# Designing a minibinder for a phage ABA sandwich domain

The target is a phage ABA sandwich domain-containing protein from the Rhizobium/Agrobacterium group. Its site consists of an exposed strand edge with neighboring sheet, helices and loops.

Target sequence: MAISDLILQLQHAKEPSKELDISIGIVMGYKRHVKTVEKEDGSQKERKVVWLYPNNGNESSLPAFTAKLDDAYFLAQSLVPGCVGGVSWDSRGGTARIDDGPYFTATTPALALCIAALSVKHFQQDAESK

Starting binder, 72 residues: MIKVTLKGNSLEVLIVDEKNGKIMYLFAFARDIKDIEKLLELKKDRLKARGFPEVFEELKKAVEEEIKKANQ

This is the structural model for those sequences.
Amino acid sequence: MAISDLILQLQHAKEPSKELDISIGIVMGYKRHVKTVEKEDGSQKERKVVWLYPNNGNESSLPAFTAKLDDAYFLAQSLVPGCVGGVSWDSRGGTARIDDGPYFTATTPALALCIAALSVKHFQQDAESK
Amino acid sequence: MIKVTLKGNSLEVLIVDEKNGKIMYLFAFARDIKDIEKLLELKKDRLKARGFPEVFEELKKAVEEEIKKANQ
């Protein structure tokens, strides 16, 4: 999925989405891994999905980018190191902006910040590909 | 009522207009705490748009107080 398609899906999202979180994680370089673990009491084995953090391969849970503002901020810091900006929100939705970029509005503050961060990344990719 | 919390280079703000029953949240982030004051000026129009046209100066003062405390 191209970043522009992901941004469009996020702009139309009515609520947080695990499917969108997965798409965002892939853009960040998270890798999905399935491992078998034994329960602590030894009663049975179960298969567990873990995610490998980009660049070092450490196991991590997939961040809830669209649901939690802290995770959306982590996305923004990862895609736009040293970013300056903010998010404002009330019961009707959220609005986010990074640096001197445009305002993005979404149904939640986390979604708005995700869109803003991905938009900067998309712009940077377009500039590099000339 | 305005409540401001400073966490490193980020700012969390709660704005409550009890008279009109409105609540707004703000999360601002910067490379450096000094840039947060500039960021607030950029958010002035968003405060007006969300129905808080008269709170900007109070917010600015509250943020300046929190930054001053952090520098002690």

The binder's third strand pairs with target G85 through W89, while its first helix lies across the target's sheet. All structures and outcomes here are computed by a model, and none is measured experimentally. Each design is made from, and compared with, the parent sequence, meaning the best so far.

## The first helix and the paired strand

Problem: Binder K43, in the first helix, rests on target G86. What does K43F do?

Solution: The design ranks better and becomes the parent sequence. F43 touches target G86 and S88, and a flat ring probably suits the surface that glycine leaves exposed.

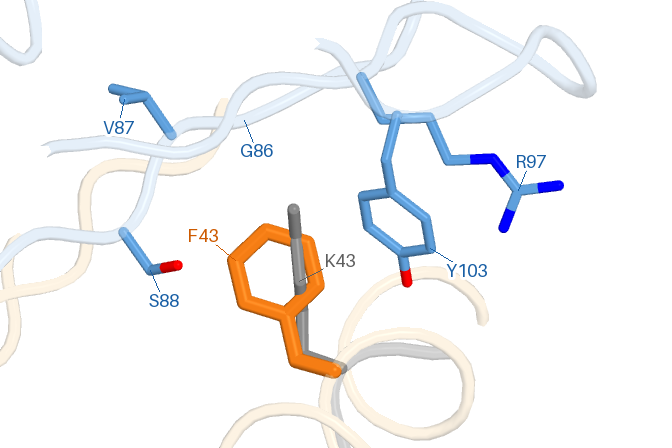
K43F near target G86, S88 and Y103, with the old side chain gray, the new orange and target residues blue. The close-ups each come from a single predicted structure, whose polar contacts are dashed; the text follows the consensus of the predictions, so the two can differ.

Problem: Binder F27, on the paired strand, contacts target L69, Y73, V87 and W89. How does F27L fare?

Solution: It ranks far worse, and the model cannot place the binder reliably. Leucine may be too small to fill this hydrophobic patch.

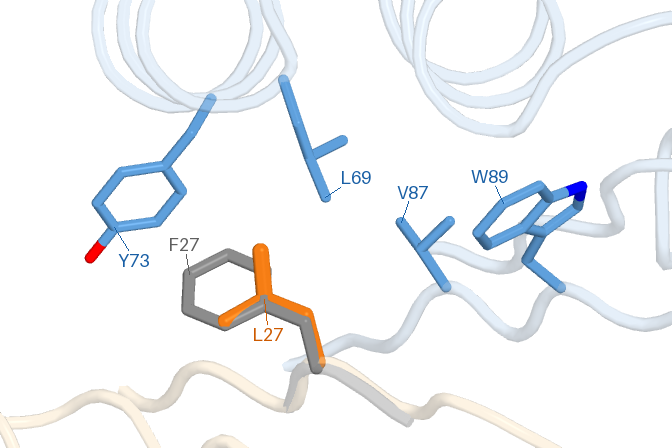
F27L beside target L69, Y73, V87 and W89.

Problem: Binder F43 touches target G86 and S88, while R50, further along the helix, forms a salt bridge with target D90. What follows from F43Y with R50E?

Solution: The predicted effect is neutral, so the parent sequence stays. Y43 hydrogen-bonds to the target backbone, and E50 pairs with target R92 but sits near the like-charged D90. Gains and losses may cancel.

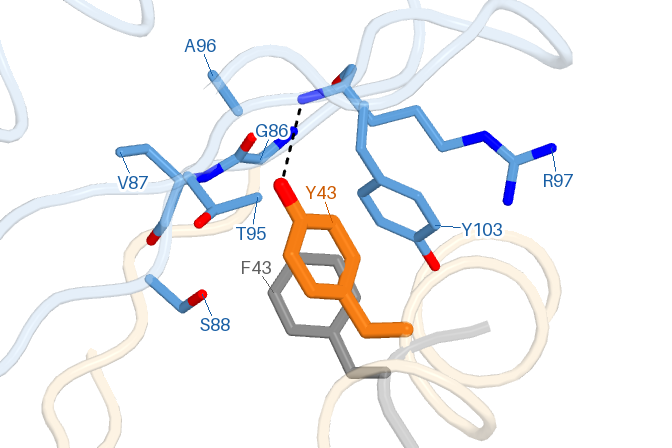
F43Y among target G86, V87, R97 and Y103.

## The rim of the interface

Problem: Binder S10, in the second strand, has no steady contact, and I23, in the third, grazes target W89 and D90. What about S10R with I23T?

Solution: This design is more likely to bind, by the model, and both mutations are kept. R10 reaches target Y73, while T23 stays marginal. Arginine's reach could explain the gain, but neither mutation is tested alone.

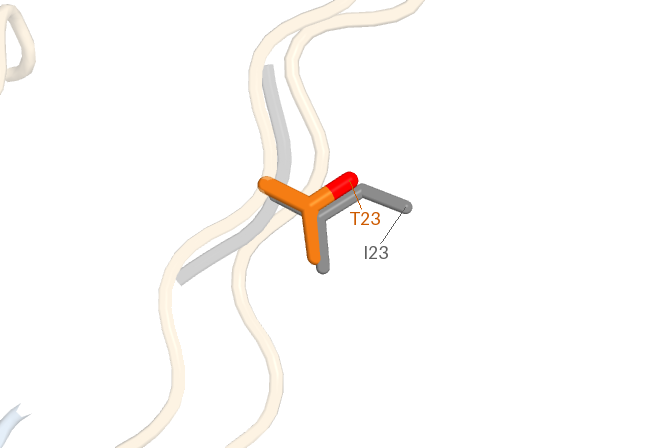
I23T, with no target residue near enough to draw.

Problem: Binder loop residue R31 skims target P81 through C83, and helix residue L39 lies against target V84 and G85. How does R31K with L39A rank?

Solution: It ranks better, and both mutations carry forward. K31 settles on target G82. A39 nearly loses contact, while binder L42 gains target V84. The helix may seat differently, though the credit cannot be divided.

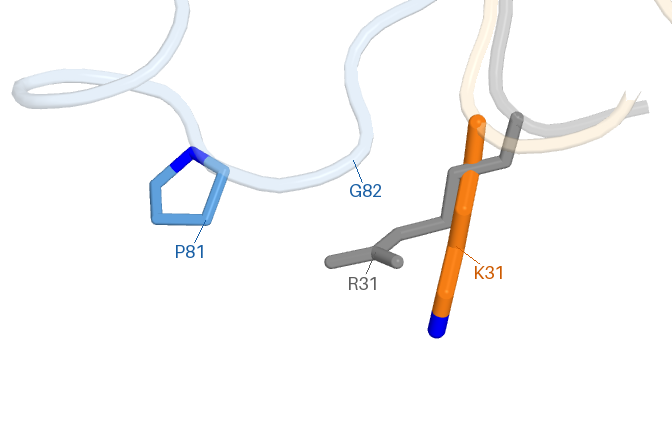
R31K next to target P81 and G82.

## The strand pairing and its neighbors

Problem: Binder Y25 pairs backbones with target W89, and binder R50 bridges to target D90. What happens with Y25M and R50N?

Solution: The predicted effect is strongly negative. The binder adopts another pose, with M25 paired to target V87 and N50 hydrogen-bonded to target S88. The lost ring, salt bridge or both may have kept the strands aligned.

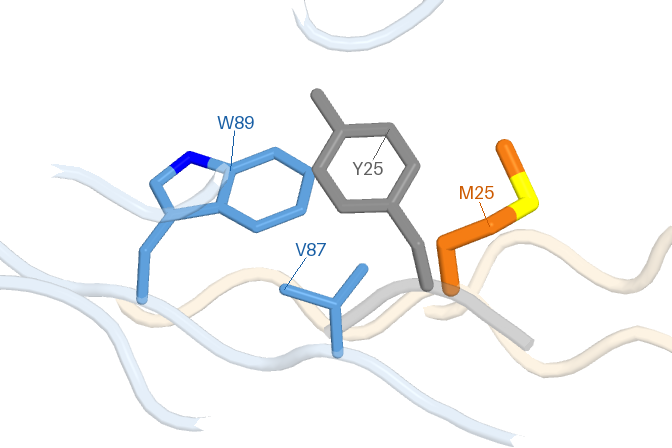
Y25M near target V87 and W89, with the old binder overlaid on the new pose.

Problem: Binder F27 sits among target L69, Y73, V87 and W89. What does F27N change?

Solution: The design ranks worse. N27 retains the backbone pairing but stops packing against target Y73 and V87, again suggesting a need for a large ring.

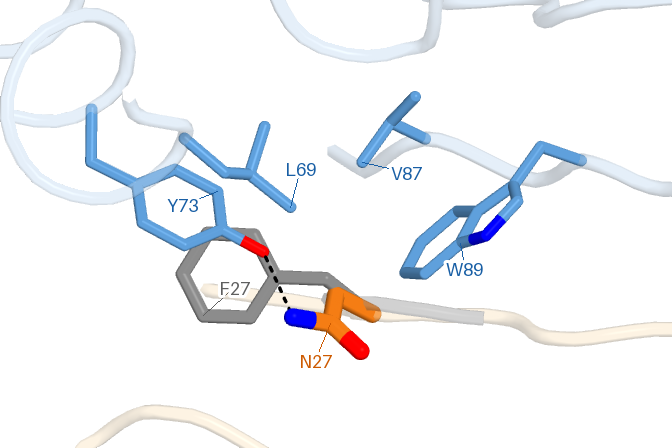
F27N facing target L69, Y73, V87 and W89.

Problem: On the paired strand, binder A28 brushes target G85 and G86, while binder F29 contacts both, plus target Y73, C83 and L113. How does A28T with F29H fare?

Solution: By the model, it is less likely to bind. The pose shifts, with T28 on target V84 and H29 on target Q77 and G82. Polar histidine may fit phenylalanine's niche poorly, though threonine could contribute.

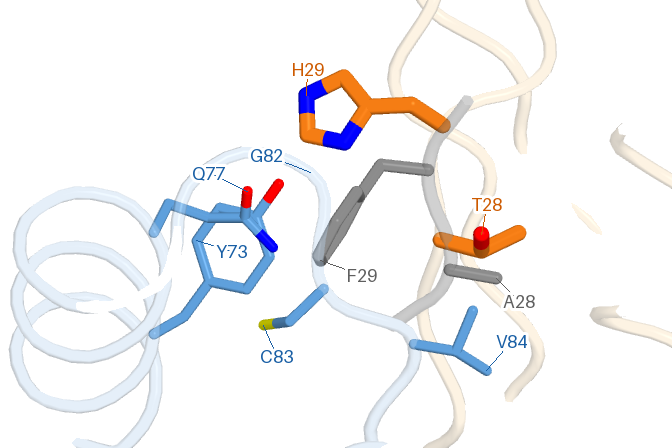
F29H and A28T near target Q77, G82 and V84, with the old binder overlaid on the new pose.

Problem: Binder L26 leans on target S88, and binder F27 on the patch around target W89. What comes of L26K with F27E?

Solution: The design ranks far worse, and no dependable pose emerges. Burying charge in a hydrophobic patch is probably costly, although either mutation could be responsible.

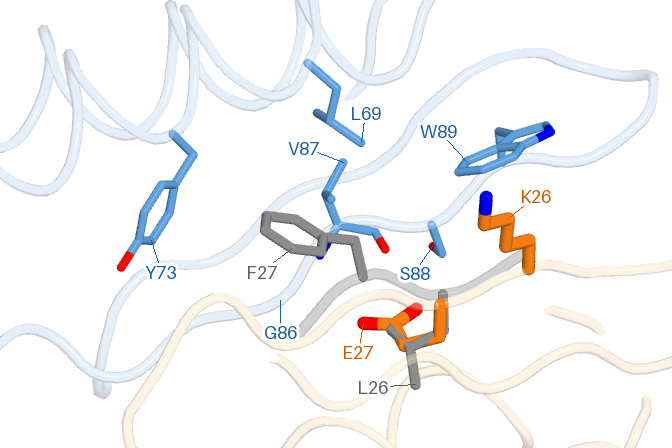
F27E and L26K near target Y73, S88 and W89.

Problem: Binder Y25 touches target W89, and helix residue R46 contacts target T95 and Y103. What is the effect of Y25I with R46Y?

Solution: The predicted effect is negative. Both positions keep their partners and Y46 adds target S88, but binder F27 loses target Y73 and W89. That indirect loss may outweigh the gain.

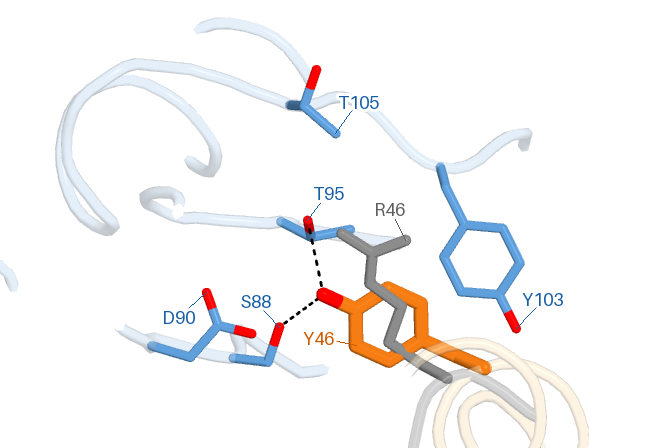
R46Y beside target S88, T95 and Y103.

## The flanks of the site

Problem: Binder R10 lies against target Y73. How does R10M compare?

Solution: It ranks about the same and is not kept. M10 also touches target Y73, so length may matter more here than charge.

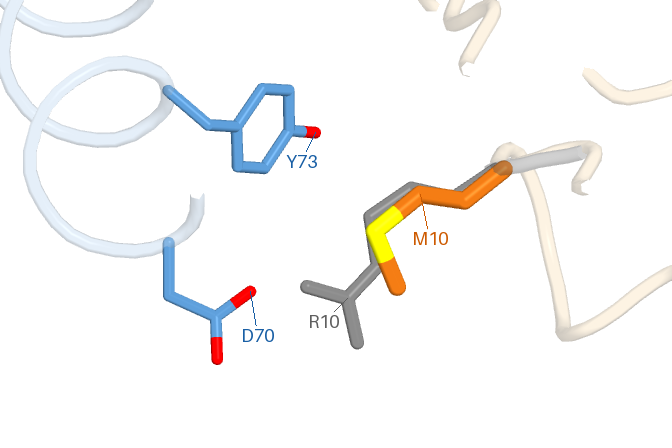
R10M near target D70 and Y73.

Problem: Binder T23 hardly reaches target W89 and D90, while binder R46 hydrogen-bonds to target T95. What do T23W and R46T do together?

Solution: The predicted likelihood of binding is little changed, and neither is kept. W23 covers target W89, D90 and S91, while T46 loses target T95, possibly an even trade.

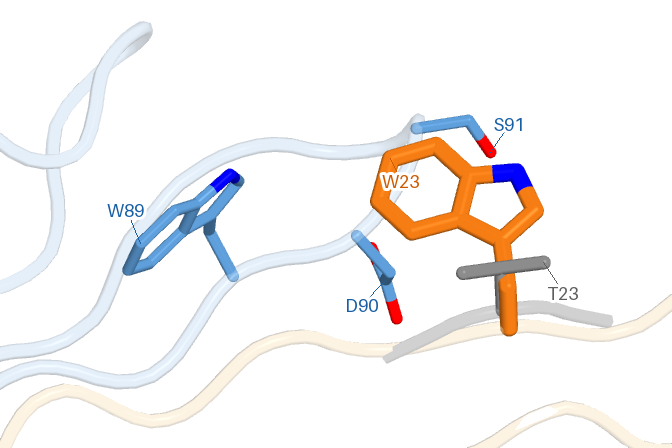
T23W alongside target W89, D90 and S91.

## The helices and the target's sheet

Problem: Binder L42, in the first helix, touches target V84 and R97. What about L42V?

Solution: The design ranks worse. V42 loses target V84 and a backbone hydrogen bond to target R97. Valine's shorter reach and poorer fit in helices are plausible causes.

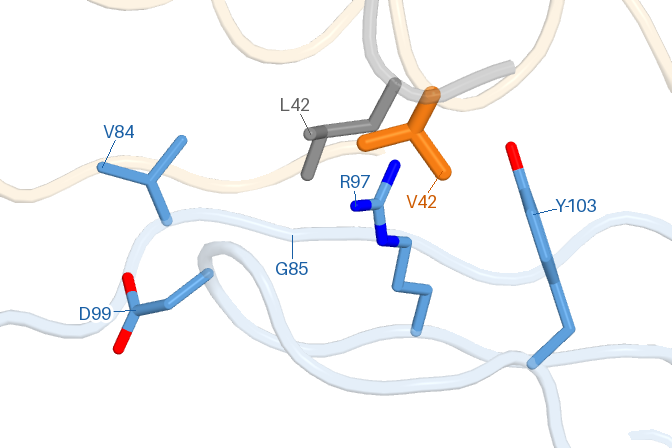
L42V among target V84, R97 and Y103.

Problem: Binder P53, in the second helix, makes no lasting target contact. What does P53G do?

Solution: The predicted effect is positive, giving a new parent sequence. G53 has no steady contact either, though binder K38 now meets target V84. The contacts offer no clear explanation.

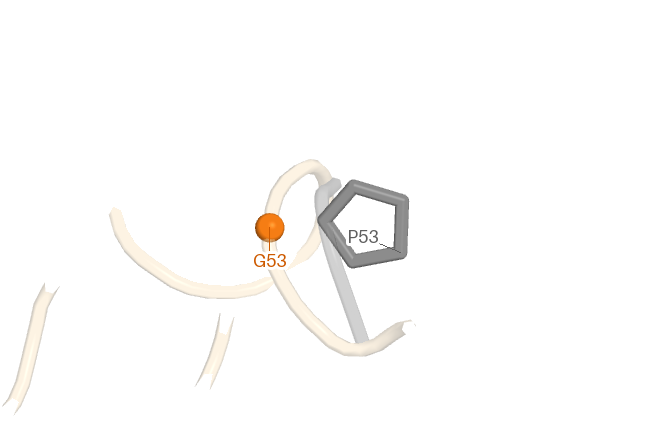
P53G, with no target residue close enough to show.

Problem: Binder F43 now spans target G86, V87, S88, A96, R97 and Y103. How does F43R fare?

Solution: The model finds it far less likely to bind. R43 adds hydrogen bonds but loses target A96 and R97. Polar bonds apparently cannot replace the ring's packing.

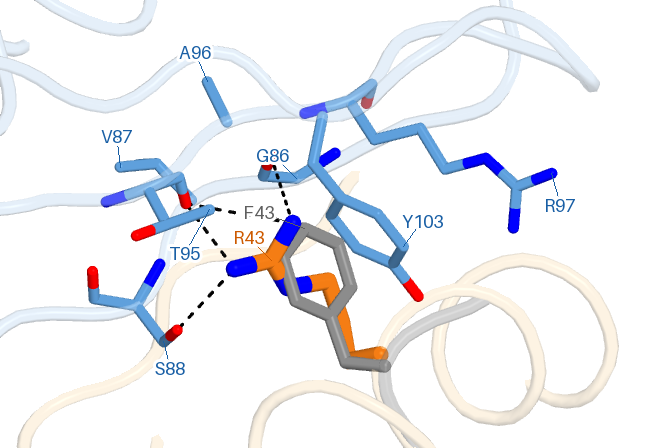
F43R near target S88, T95, A96 and R97.

Problem: Binder Y25 pairs with target W89, and binder F29 with target G85. What follows from Y25L with F29V?

Solution: The design ranks far worse. It docks differently, with L25 paired to target V87 and V29 on target G82. One or both rings probably help hold the strand in register.

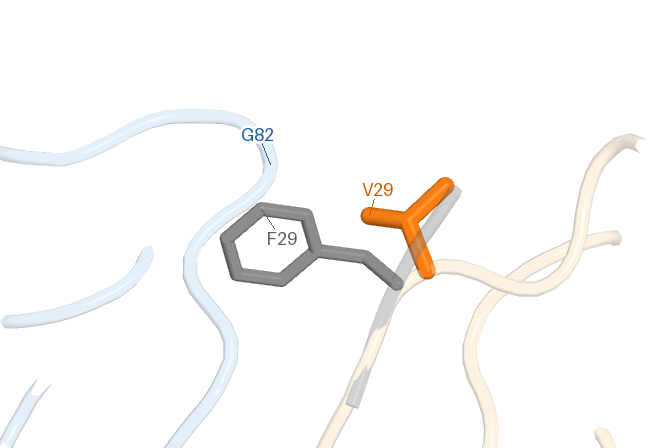
F29V near target G82, with the old binder overlaid on the new pose.

Problem: Binder F43 covers the target's sheet around G86 and A96. What happens with F43S?

Solution: The predicted effect is large and negative. S43 makes no steady contact, and binder F27, K38 and L42 each lose some contact, suggesting that the ring steadies the wider interface.

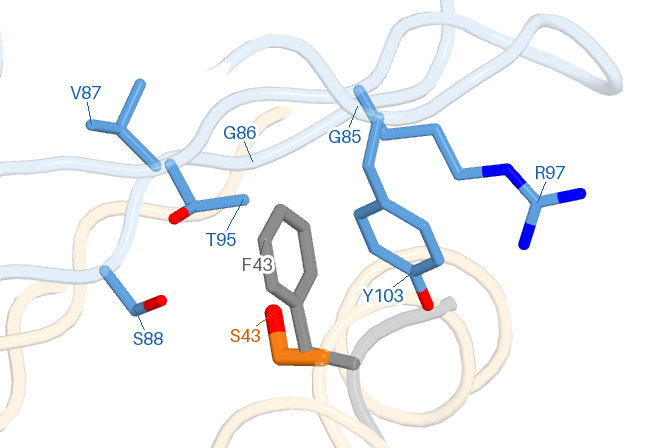
F43S with target G86, S88, R97 and Y103.

## The whole interface

The best design carries S10R, I23T, R31K, L39A, K43F and P53G. It ranks far better than the start, and its interface is confidently predicted.

Final sequence: MIKVTLKGNRLEVLIVDEKNGKTMYLFAFAKDIKDIEKALELFKDRLKARGFGEVFEELKKAVEEEIKKANQ

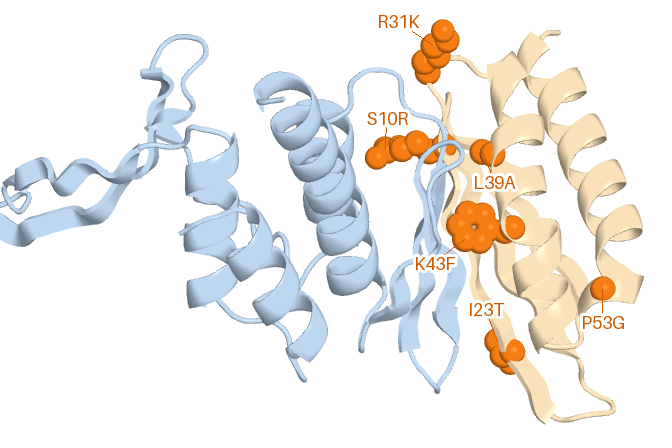
The final complex, with the target pale blue, the binder pale orange and side chains that differ from the start as orange spheres.

The predictions favor a binder strand whose positions 25, 27 and 29 pair with target W89, V87 and G85. Phenylalanine is preferred at 27. Rings at 25 and 29 also look useful, though that evidence comes from paired mutations. On the binder's helix, the model favors an aromatic ring at 43, over target G86, and leucine at 42, against target V84.

At the edges, a long side chain at binder position 10 reaches target Y73. Binder R46 and R50 meet target T95 and D90, but can be replaced in some combinations. The predictions argue against small or charged residues at binder positions 27 and 43, and against trading aromatic packing there for hydrogen bonds.